Mutating a minibinder against a copper(I)-binding protein

The target is a copper(I)-binding protein from Umboniibacter: MRFRNWVFTAMMLISSTVQAELSVISGEVRLPPPGTSVAAAYLELRNTSSVELVLASISSSAARHTMFHRVENVDGVMKMRHAENIKLPANSTIKFSPGALHIMMMGVSDLDKDSEVDFEILFESGESIKFLLPVVAQ

The starting minibinder is: SDELDEFMESFLKKLKKLFGDDFDYIYELLVEYVKSAKSEEEAKEKAKKILKYLYKQFMGDPQ

Structure prediction before any mutation:
Amino acid sequence: MRFRNWVFTAMMLISSTVQAELSVISGEVRLPPPGTSVAAAYLELRNTSSVELVLASISSSAARHTMFHRVENVDGVMKMRHAENIKLPANSTIKFSPGALHIMMMGVSDLDKDSEVDFEILFESGESIKFLLPVVAQ
Amino acid sequence: SDELDEFMESFLKKLKKLFGDDFDYIYELLVEYVKSAKSEEEAKEKAKKILKYLYKQFMGDPQ
Repeated sequence: MRFRNWVFTAMMLISSTVQAELSVISGEVRLPPPGTSVAAAYLELRNTSSVELVLASISSSAARHTMFHRVENVDGVMKMRHAENIKLPANSTIKFSPGALHIMMMGVSDLDKDSEVDFEILFESGESIKFLLPVVAQ
Repeated sequence: SDELDEFMESFLKKLKKLFGDDFDYIYELLVEYVKSAKSEEEAKEKAKKILKYLYKQFMGDPQ
């Protein structure tokens, strides 16, 4: 019974640190047309800590698949690509926007313009944050 | 049916070009939407509509 204690304490401290030092400044899920199961979400994050954070993945219970995406222009051709390991430097802000970094949600159904959608971002450290974004029309 | 199959192949190639490795996540969702059409003309209109939506929503006009 005495050989279990220090591991649990360390895990609690790590989790507390990440949540205290990241702010969701703004964001939204954009309502897709009826019959379309693909939706865009946009986000602005502030890292108020003194260390770089690395975003590993994102999930939502509202979608079958959720991922960070980036638009790339390759020889005049616009392409959408999965964005992995997004770096958010110390004391900096990252803003998602069309034509750049976005959240793609696949397999959504029945999103409501008056509702909120849950998200979880997993960091490379193994810690995560959870937040809600409003669904907006247009 | 053969003409619809050729149209669907072209539509799938455009989606593959746009999504790359992420195509496997979206093809069922978008292809089912287009295949629900009652005619070849409706299928073409649905495919044009979904491509326009994807470009507008993900690549178009930020404020």

All structures and binding effects here come from computation, not measurement.

The first candidate changes binder phenylalanine 19 to tyrosine and tyrosine 53 to glutamate. Phe19 packs on the target's His69, Met80 and Met104; Tyr53 lies against its Pro32, Pro33 and Thr36 and hydrogen-bonds to its Val38 backbone. Predicted affinity comes out far behind the parent sequence, here the starting design. No reliable bound structure emerges, perhaps because both mutations add polarity against largely nonpolar surfaces.

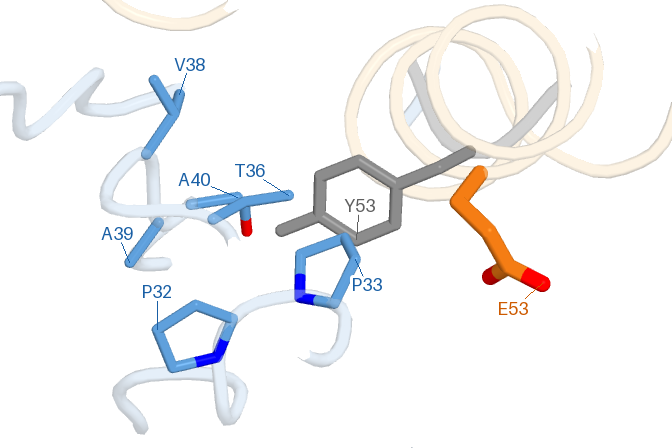
Tyrosine 53 to glutamate near target Pro32, Pro33, Thr36 and Val38, with the old side chain gray, the new one orange and target residues blue. Here and below, any dashes link polar atoms that lie close in one sampled model; a bond that most other predictions lack is treated as absent in the text.

Next come lysine 17 to methionine, where the lysine touches target Val77, and phenylalanine 19 to tryptophan. If tested, this pair should fall behind the parent sequence. Met17 only grazes the target, Trp19 loses target His69, and binder Leu18 stops packing on target Met80. The larger ring may crowd this loop.

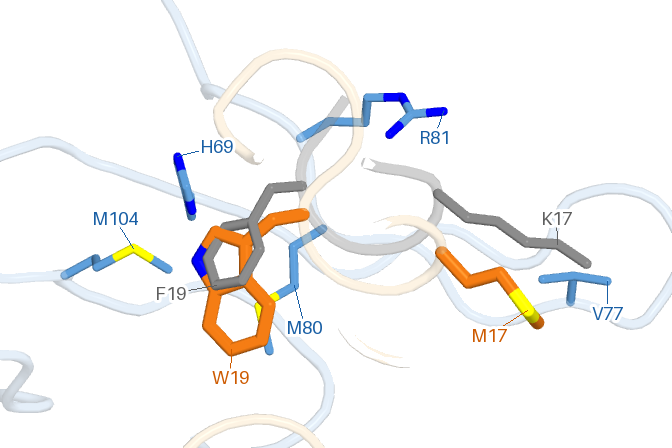
Phenylalanine 19 to tryptophan and lysine 17 to methionine, with target His69, Val77, Met80 and Met104.

Another candidate changes lysine 17, aspartate 21 and glutamine 57 each to glutamate. Binder Asp21 has no steady contact, while Gln57 hydrogen-bonds to target Arg30 and Tyr42. These mutations would probably improve binding, and all are carried into the new parent sequence. Glu57 forms a salt bridge with Arg30 and another hydrogen bond to Tyr42. Pairing opposite charges is the likeliest explanation, although no mutation is tried alone.

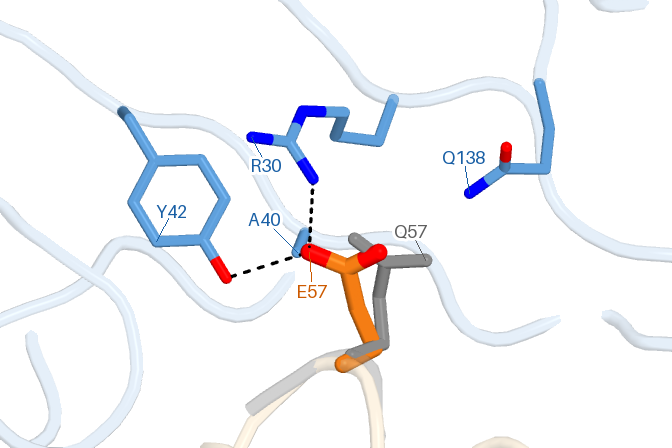
Glutamine 57 to glutamate, with target Arg30, Ala40 and Tyr42.

Leucine 18 to glutamate is paired with leucine 54 to tryptophan. Binder Leu18 packs on target Met80 and shares a backbone hydrogen bond with it; Leu54 skims target Val38. In the model, this candidate performs far worse than the parent sequence. Glu18 loses both interactions, and Trp54 gains none. A charge probably suits methionine poorly, and tryptophan may disturb the binder's own packing.

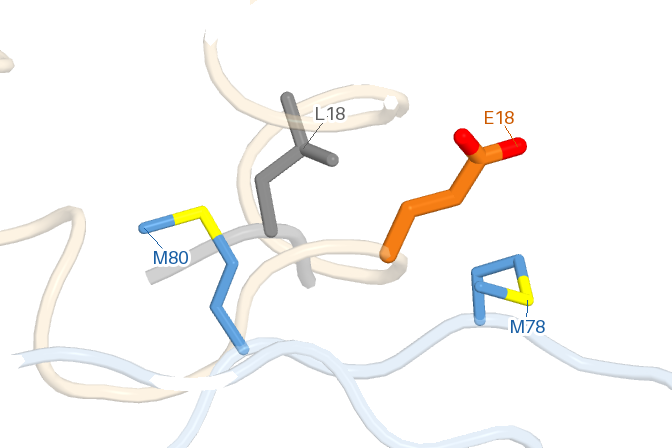
Leucine 18 to glutamate, with target Met78 and Met80.

Tyrosine 53 to leucine comes with phenylalanine 58 to isoleucine. Binder Phe58, in the third helix, nestles among target Val38, Ala39, Ala40, Met80, His102 and Met104, with a backbone hydrogen bond to Gly99. Computed affinity drops far below that of the parent sequence. Leu53 reaches only Val38 and Ile58 only Met80, suggesting that these smaller side chains cannot cover the surfaces the rings do.

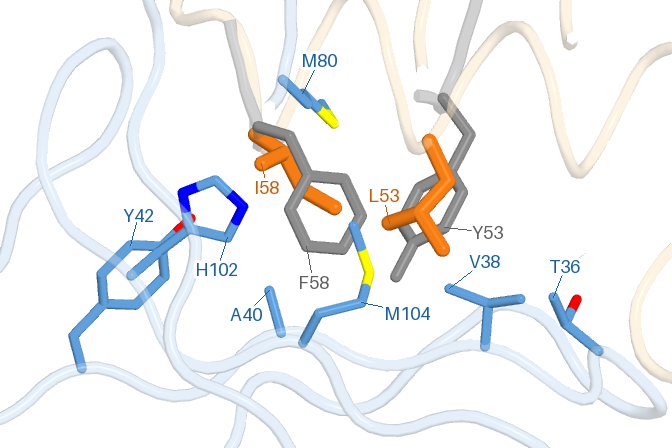
Phenylalanine 58 to isoleucine and tyrosine 53 to leucine, with target Thr36, Val38, Ala40, Met80 and Met104.

The next mutations are tyrosine 25 to leucine and phenylalanine 58 to histidine. Binder Tyr25, in the second helix, rests on target His65, Met67 and Met106. In a test, this candidate should trail the parent sequence. Leu25 loses Met67, and His58 hydrogen-bonds to target His102 but leaves Val38, Ala40 and Met104. The polar ring may be a poor filling for this hydrophobic pocket.

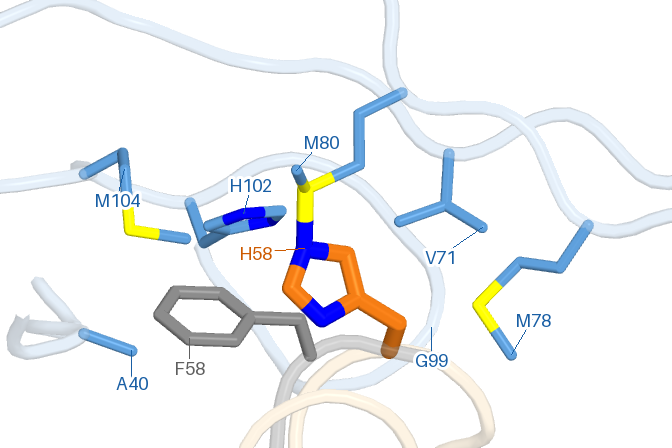
Phenylalanine 58 to histidine, with target Ala40, Met80, His102 and Met104.

Tyrosine 25 to isoleucine joins tyrosine 33 to alanine and tyrosine 55 to methionine. Binder Tyr33 touches target Gly35, and Tyr55 has no lasting contact. Binding would probably be about unchanged, so the parent sequence stays. Ile25 keeps target His65 and Met106, while Ala33 hardly reaches Gly35. None of these rings appears essential.

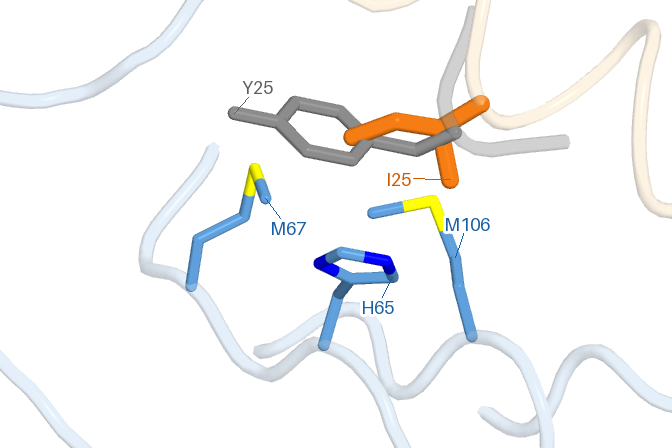
Tyrosine 25 to isoleucine, with target His65, Met67 and Met106.

Leucine 29 to phenylalanine accompanies methionine 59 to phenylalanine. Binder Leu29 touches target Ser37, Met106 and Gly107; Met59 covers target Val71, Met78, Lys79 and Met80. The modelled candidate performs on par with the parent sequence and is not kept. Phe59 retains the same partners, while Phe29 reaches target Arg64 and His65 as binder Tyr25 loses His65 and Met106. The extra bulk seems merely to redistribute packing.

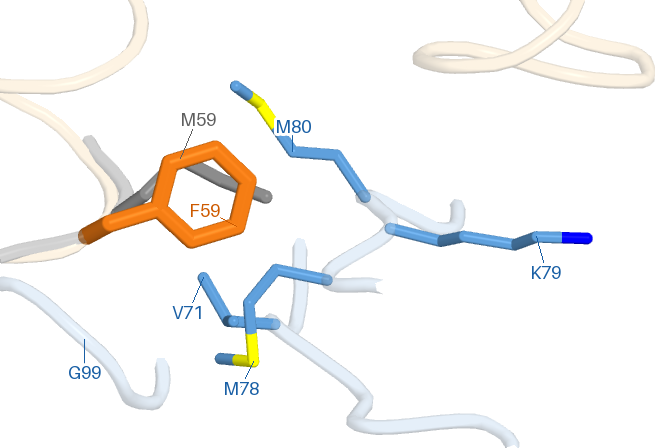
Methionine 59 to phenylalanine, with target Val71, Met78, Lys79 and Met80.

In the loop after the first helix, a candidate changes glycine 20 to tyrosine and aspartate 22 to histidine. Gly20 has no steady partner, whereas Asp22 hydrogen-bonds to target His69. Predicted affinity comes out behind the parent sequence. Tyr20 reaches target Val74, Lys79, Met80 and Arg81, but His22 holds no contact. That loss, or strain from replacing glycine, may outweigh the gain.

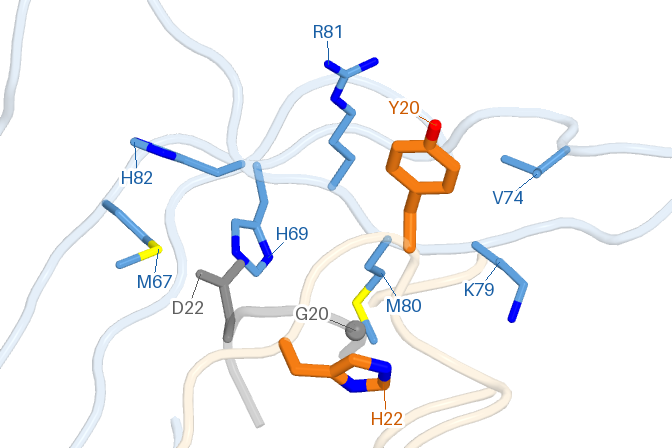
Aspartate 22 to histidine and glycine 20 to tyrosine, with target His69, Val74, Lys79 and Arg81.

Phenylalanine 19 to tyrosine returns, with glycine 20 to aspartate and glycine 60 to threonine. Binder Phe19 now rests on target Met80 and Met104, and Gly60 brushes target Pro98 and Gly99. If tested, this candidate should bind less well than the parent sequence. Yet Tyr19 keeps its packing, and Asp20 forms salt bridges with target Lys79 and Arg81. The contacts do not explain the decline, though burying a hydroxyl may be costly.

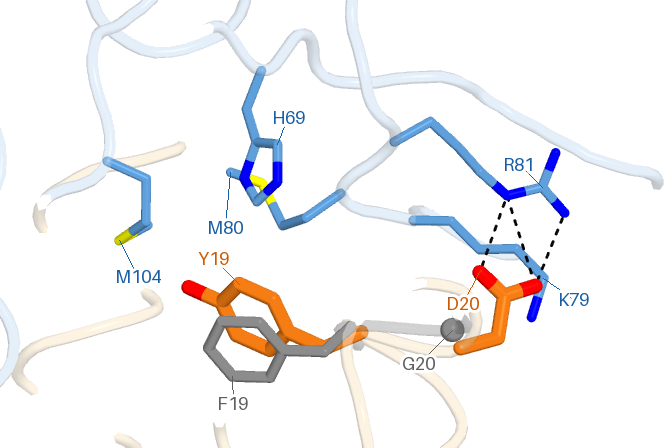
Phenylalanine 19 to tyrosine and glycine 20 to aspartate, with target His69, Lys79, Met80, Arg81 and Met104.

Aspartate 22 to tyrosine, tyrosine 25 to phenylalanine and phenylalanine 58 to tryptophan alter the residues facing target His69, His65 and the Met104 pocket, respectively. Binding would probably stay much the same, and the parent sequence stands. Tyr22 trades its hydrogen bond for packing on target Met67 and Met106, Phe25 stays on His65, and Trp58 keeps most of the pocket. A large hydrophobic ring seems to be what position 58 needs.

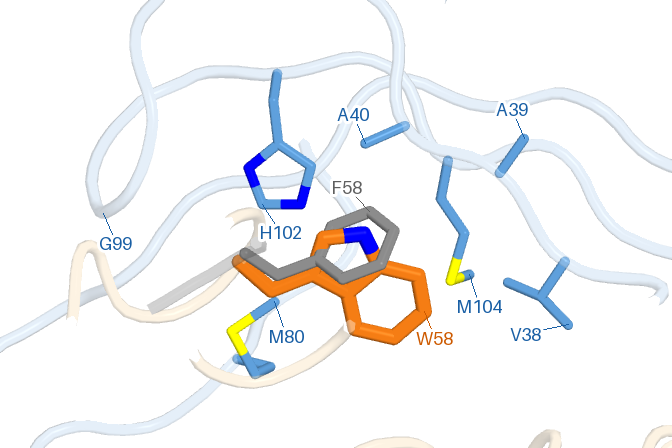
Phenylalanine 58 to tryptophan, with target Val38, Met80, His102 and Met104.

Glycine 20 to proline is combined with methionine 59 to leucine, replacing one residue without steady contacts and one that spans target Val71 and Met78 to Met80. This candidate is computed to outperform the parent sequence and takes its place. Pro20 packs on target Lys79 and Arg81, binder Glu21 engages target Arg81 and His82, and Leu59 keeps Val71 and Met78. Proline may hold the loop in a useful shape, though the two mutations cannot be separated.

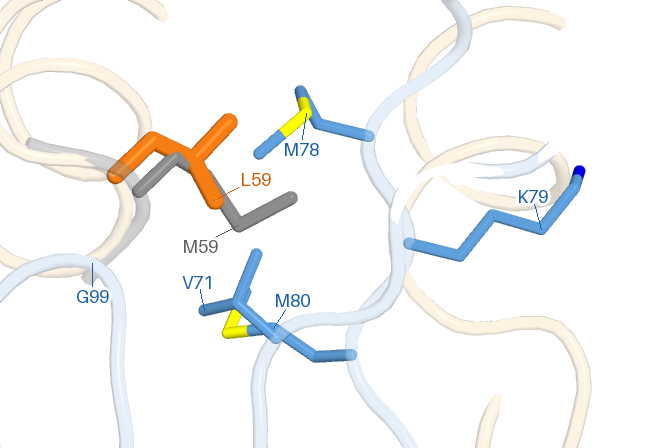
Methionine 59 to leucine, with target Val71, Met78, Lys79 and Met80.

Tyrosine 25 to isoleucine now accompanies isoleucine 50 to phenylalanine. Binder Tyr25 touches target His65 and Met106, and Ile50 has no steady contact. Predicted affinity comes out ahead of the parent sequence, and both mutations are kept. Ile25 preserves those contacts, Phe50 reaches target Val38, and binder Glu32 forms a salt bridge with target Arg64. Fuller packing around Val38 is a plausible cause, since Ile25 appeared earlier in a neutral combination.

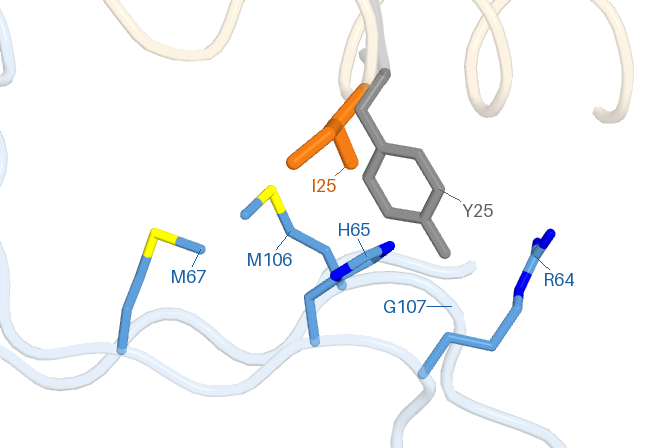
Tyrosine 25 to isoleucine, with target Arg64, His65 and Met106.

Another candidate changes lysine 48 to asparagine, lysine 56 to histidine and glycine 60 to glutamine. Only the glycine even brushes the target, at Pro98 and Gly99. A test should find it level with the parent sequence, which is retained. Contacts remain as they were, as expected for positions away from the main interface.

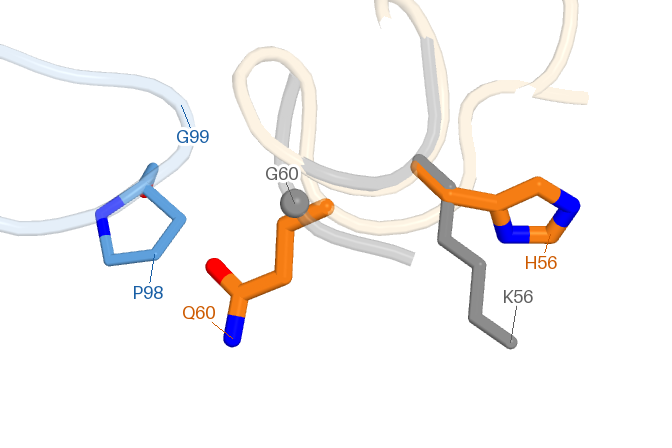
Glycine 60 to glutamine and lysine 56 to histidine, with target Pro98 and Gly99.

Glutamate 17 to phenylalanine joins phenylalanine 19 to histidine and leucine 59 to phenylalanine. Binder Glu17 makes a backbone hydrogen bond to target Lys79, and Phe19 and Leu59 both touch target Met80. Binding would probably be little affected, so the parent sequence continues. His19 moves to target His82, while Phe17 takes over binder Leu18's packing and backbone bond with Met80. Together with Phe59, it may compensate by keeping that methionine covered.

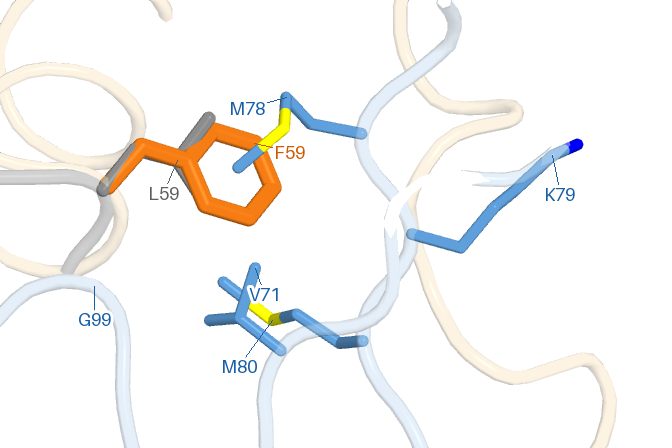
Leucine 59 to phenylalanine, with target Val71, Met78, Lys79 and Met80.

Next are proline 20 to lysine, glutamate 21 to aspartate and aspartate 22 to glutamate. These loop residues engage target His69, Lys79, Arg81 and His82, with Glu21 forming a salt bridge to Arg81. The candidate performs about as well as the parent sequence in the model and is set aside. Lys20 still touches Arg81, Asp21 loses contact, and Glu22 keeps the His69 hydrogen bond while reaching target Met67 and Met106. Gains and losses may cancel, and proline appears dispensable.

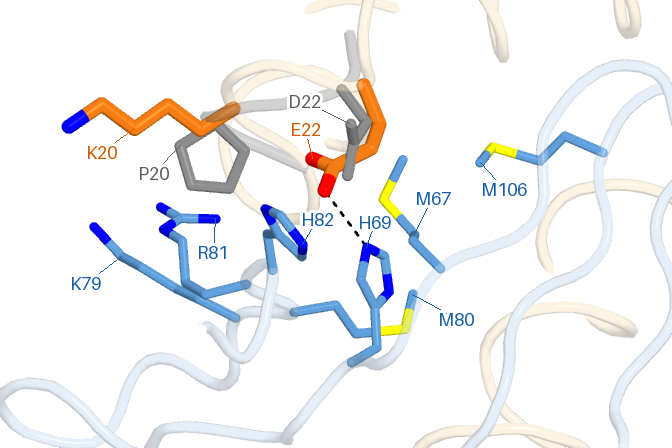
Aspartate 22 to glutamate and proline 20 to lysine, with target Met67, His69, Arg81 and Met106.

Glutamate 21 to aspartate then pairs with glycine 60 to lysine, changing residues beside target Arg81 and Pro98, respectively. Predicted affinity comes out even with the parent sequence, which stays. Asp21 this time keeps the salt bridge, suggesting that either acid can serve. Lys60 packs on Pro98 but approaches the like charge of target Arg30, which may offset any benefit.

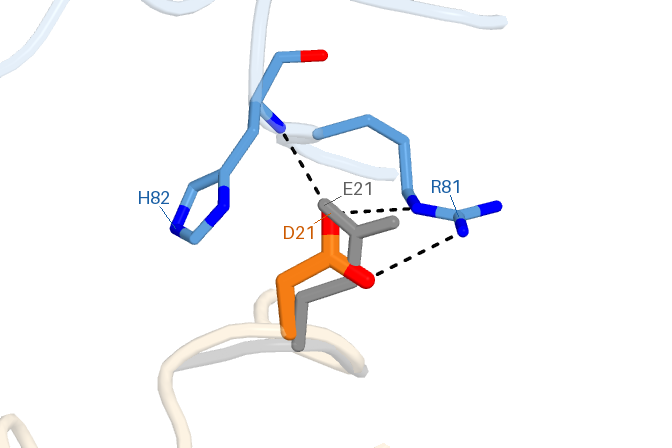
Glutamate 21 to aspartate, with target Arg81 and His82.

The best design carries Glu17, Pro20, Glu21, Ile25, Phe50, Glu57 and Leu59. It has a confidently modelled interface and is predicted to bind far better than the starting minibinder: SDELDEFMESFLKKLKELFPEDFDIIYELLVEYVKSAKSEEEAKEKAKKFLKYLYKEFLGDPQ

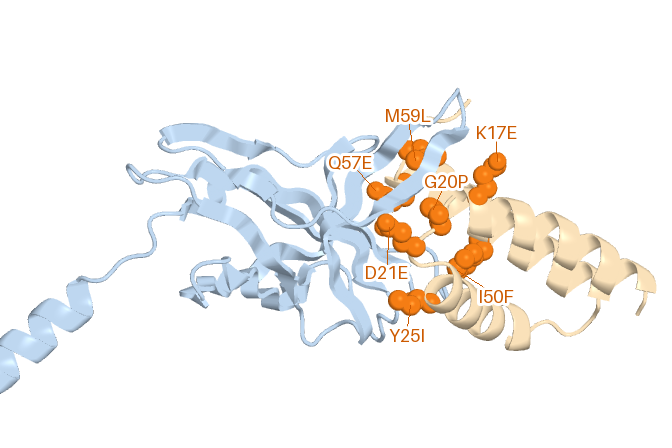
The final complex, with the target pale blue, the binder pale orange and side chains that differ from the start as orange spheres.

For this target, the predictions favor a hydrophobic center with acidic edges. Binder position 58 suits a large aromatic residue among target Val38, Met80, His102 and Met104, and position 53 suits tyrosine beside target Pro32 and Pro33. Binder Leu18, Phe19 and leucine or phenylalanine at 59 cover target Met80, while Phe50 adds packing on target Val38. Positions 25 and 29 accept aliphatic or aromatic side chains along target Met106. At the edges, the favored design pairs Glu57, Glu21 and Glu32 with target Arg30, Arg81 and Arg64, respectively, and has proline at 20.

The predictions discourage a charge at binder position 18, tyrosine or tryptophan at 19, loss of the ring at 53, and smaller or more polar residues at 58. Each of these was tried alongside other mutations, so they are inferences from recurring patterns and modelled contacts.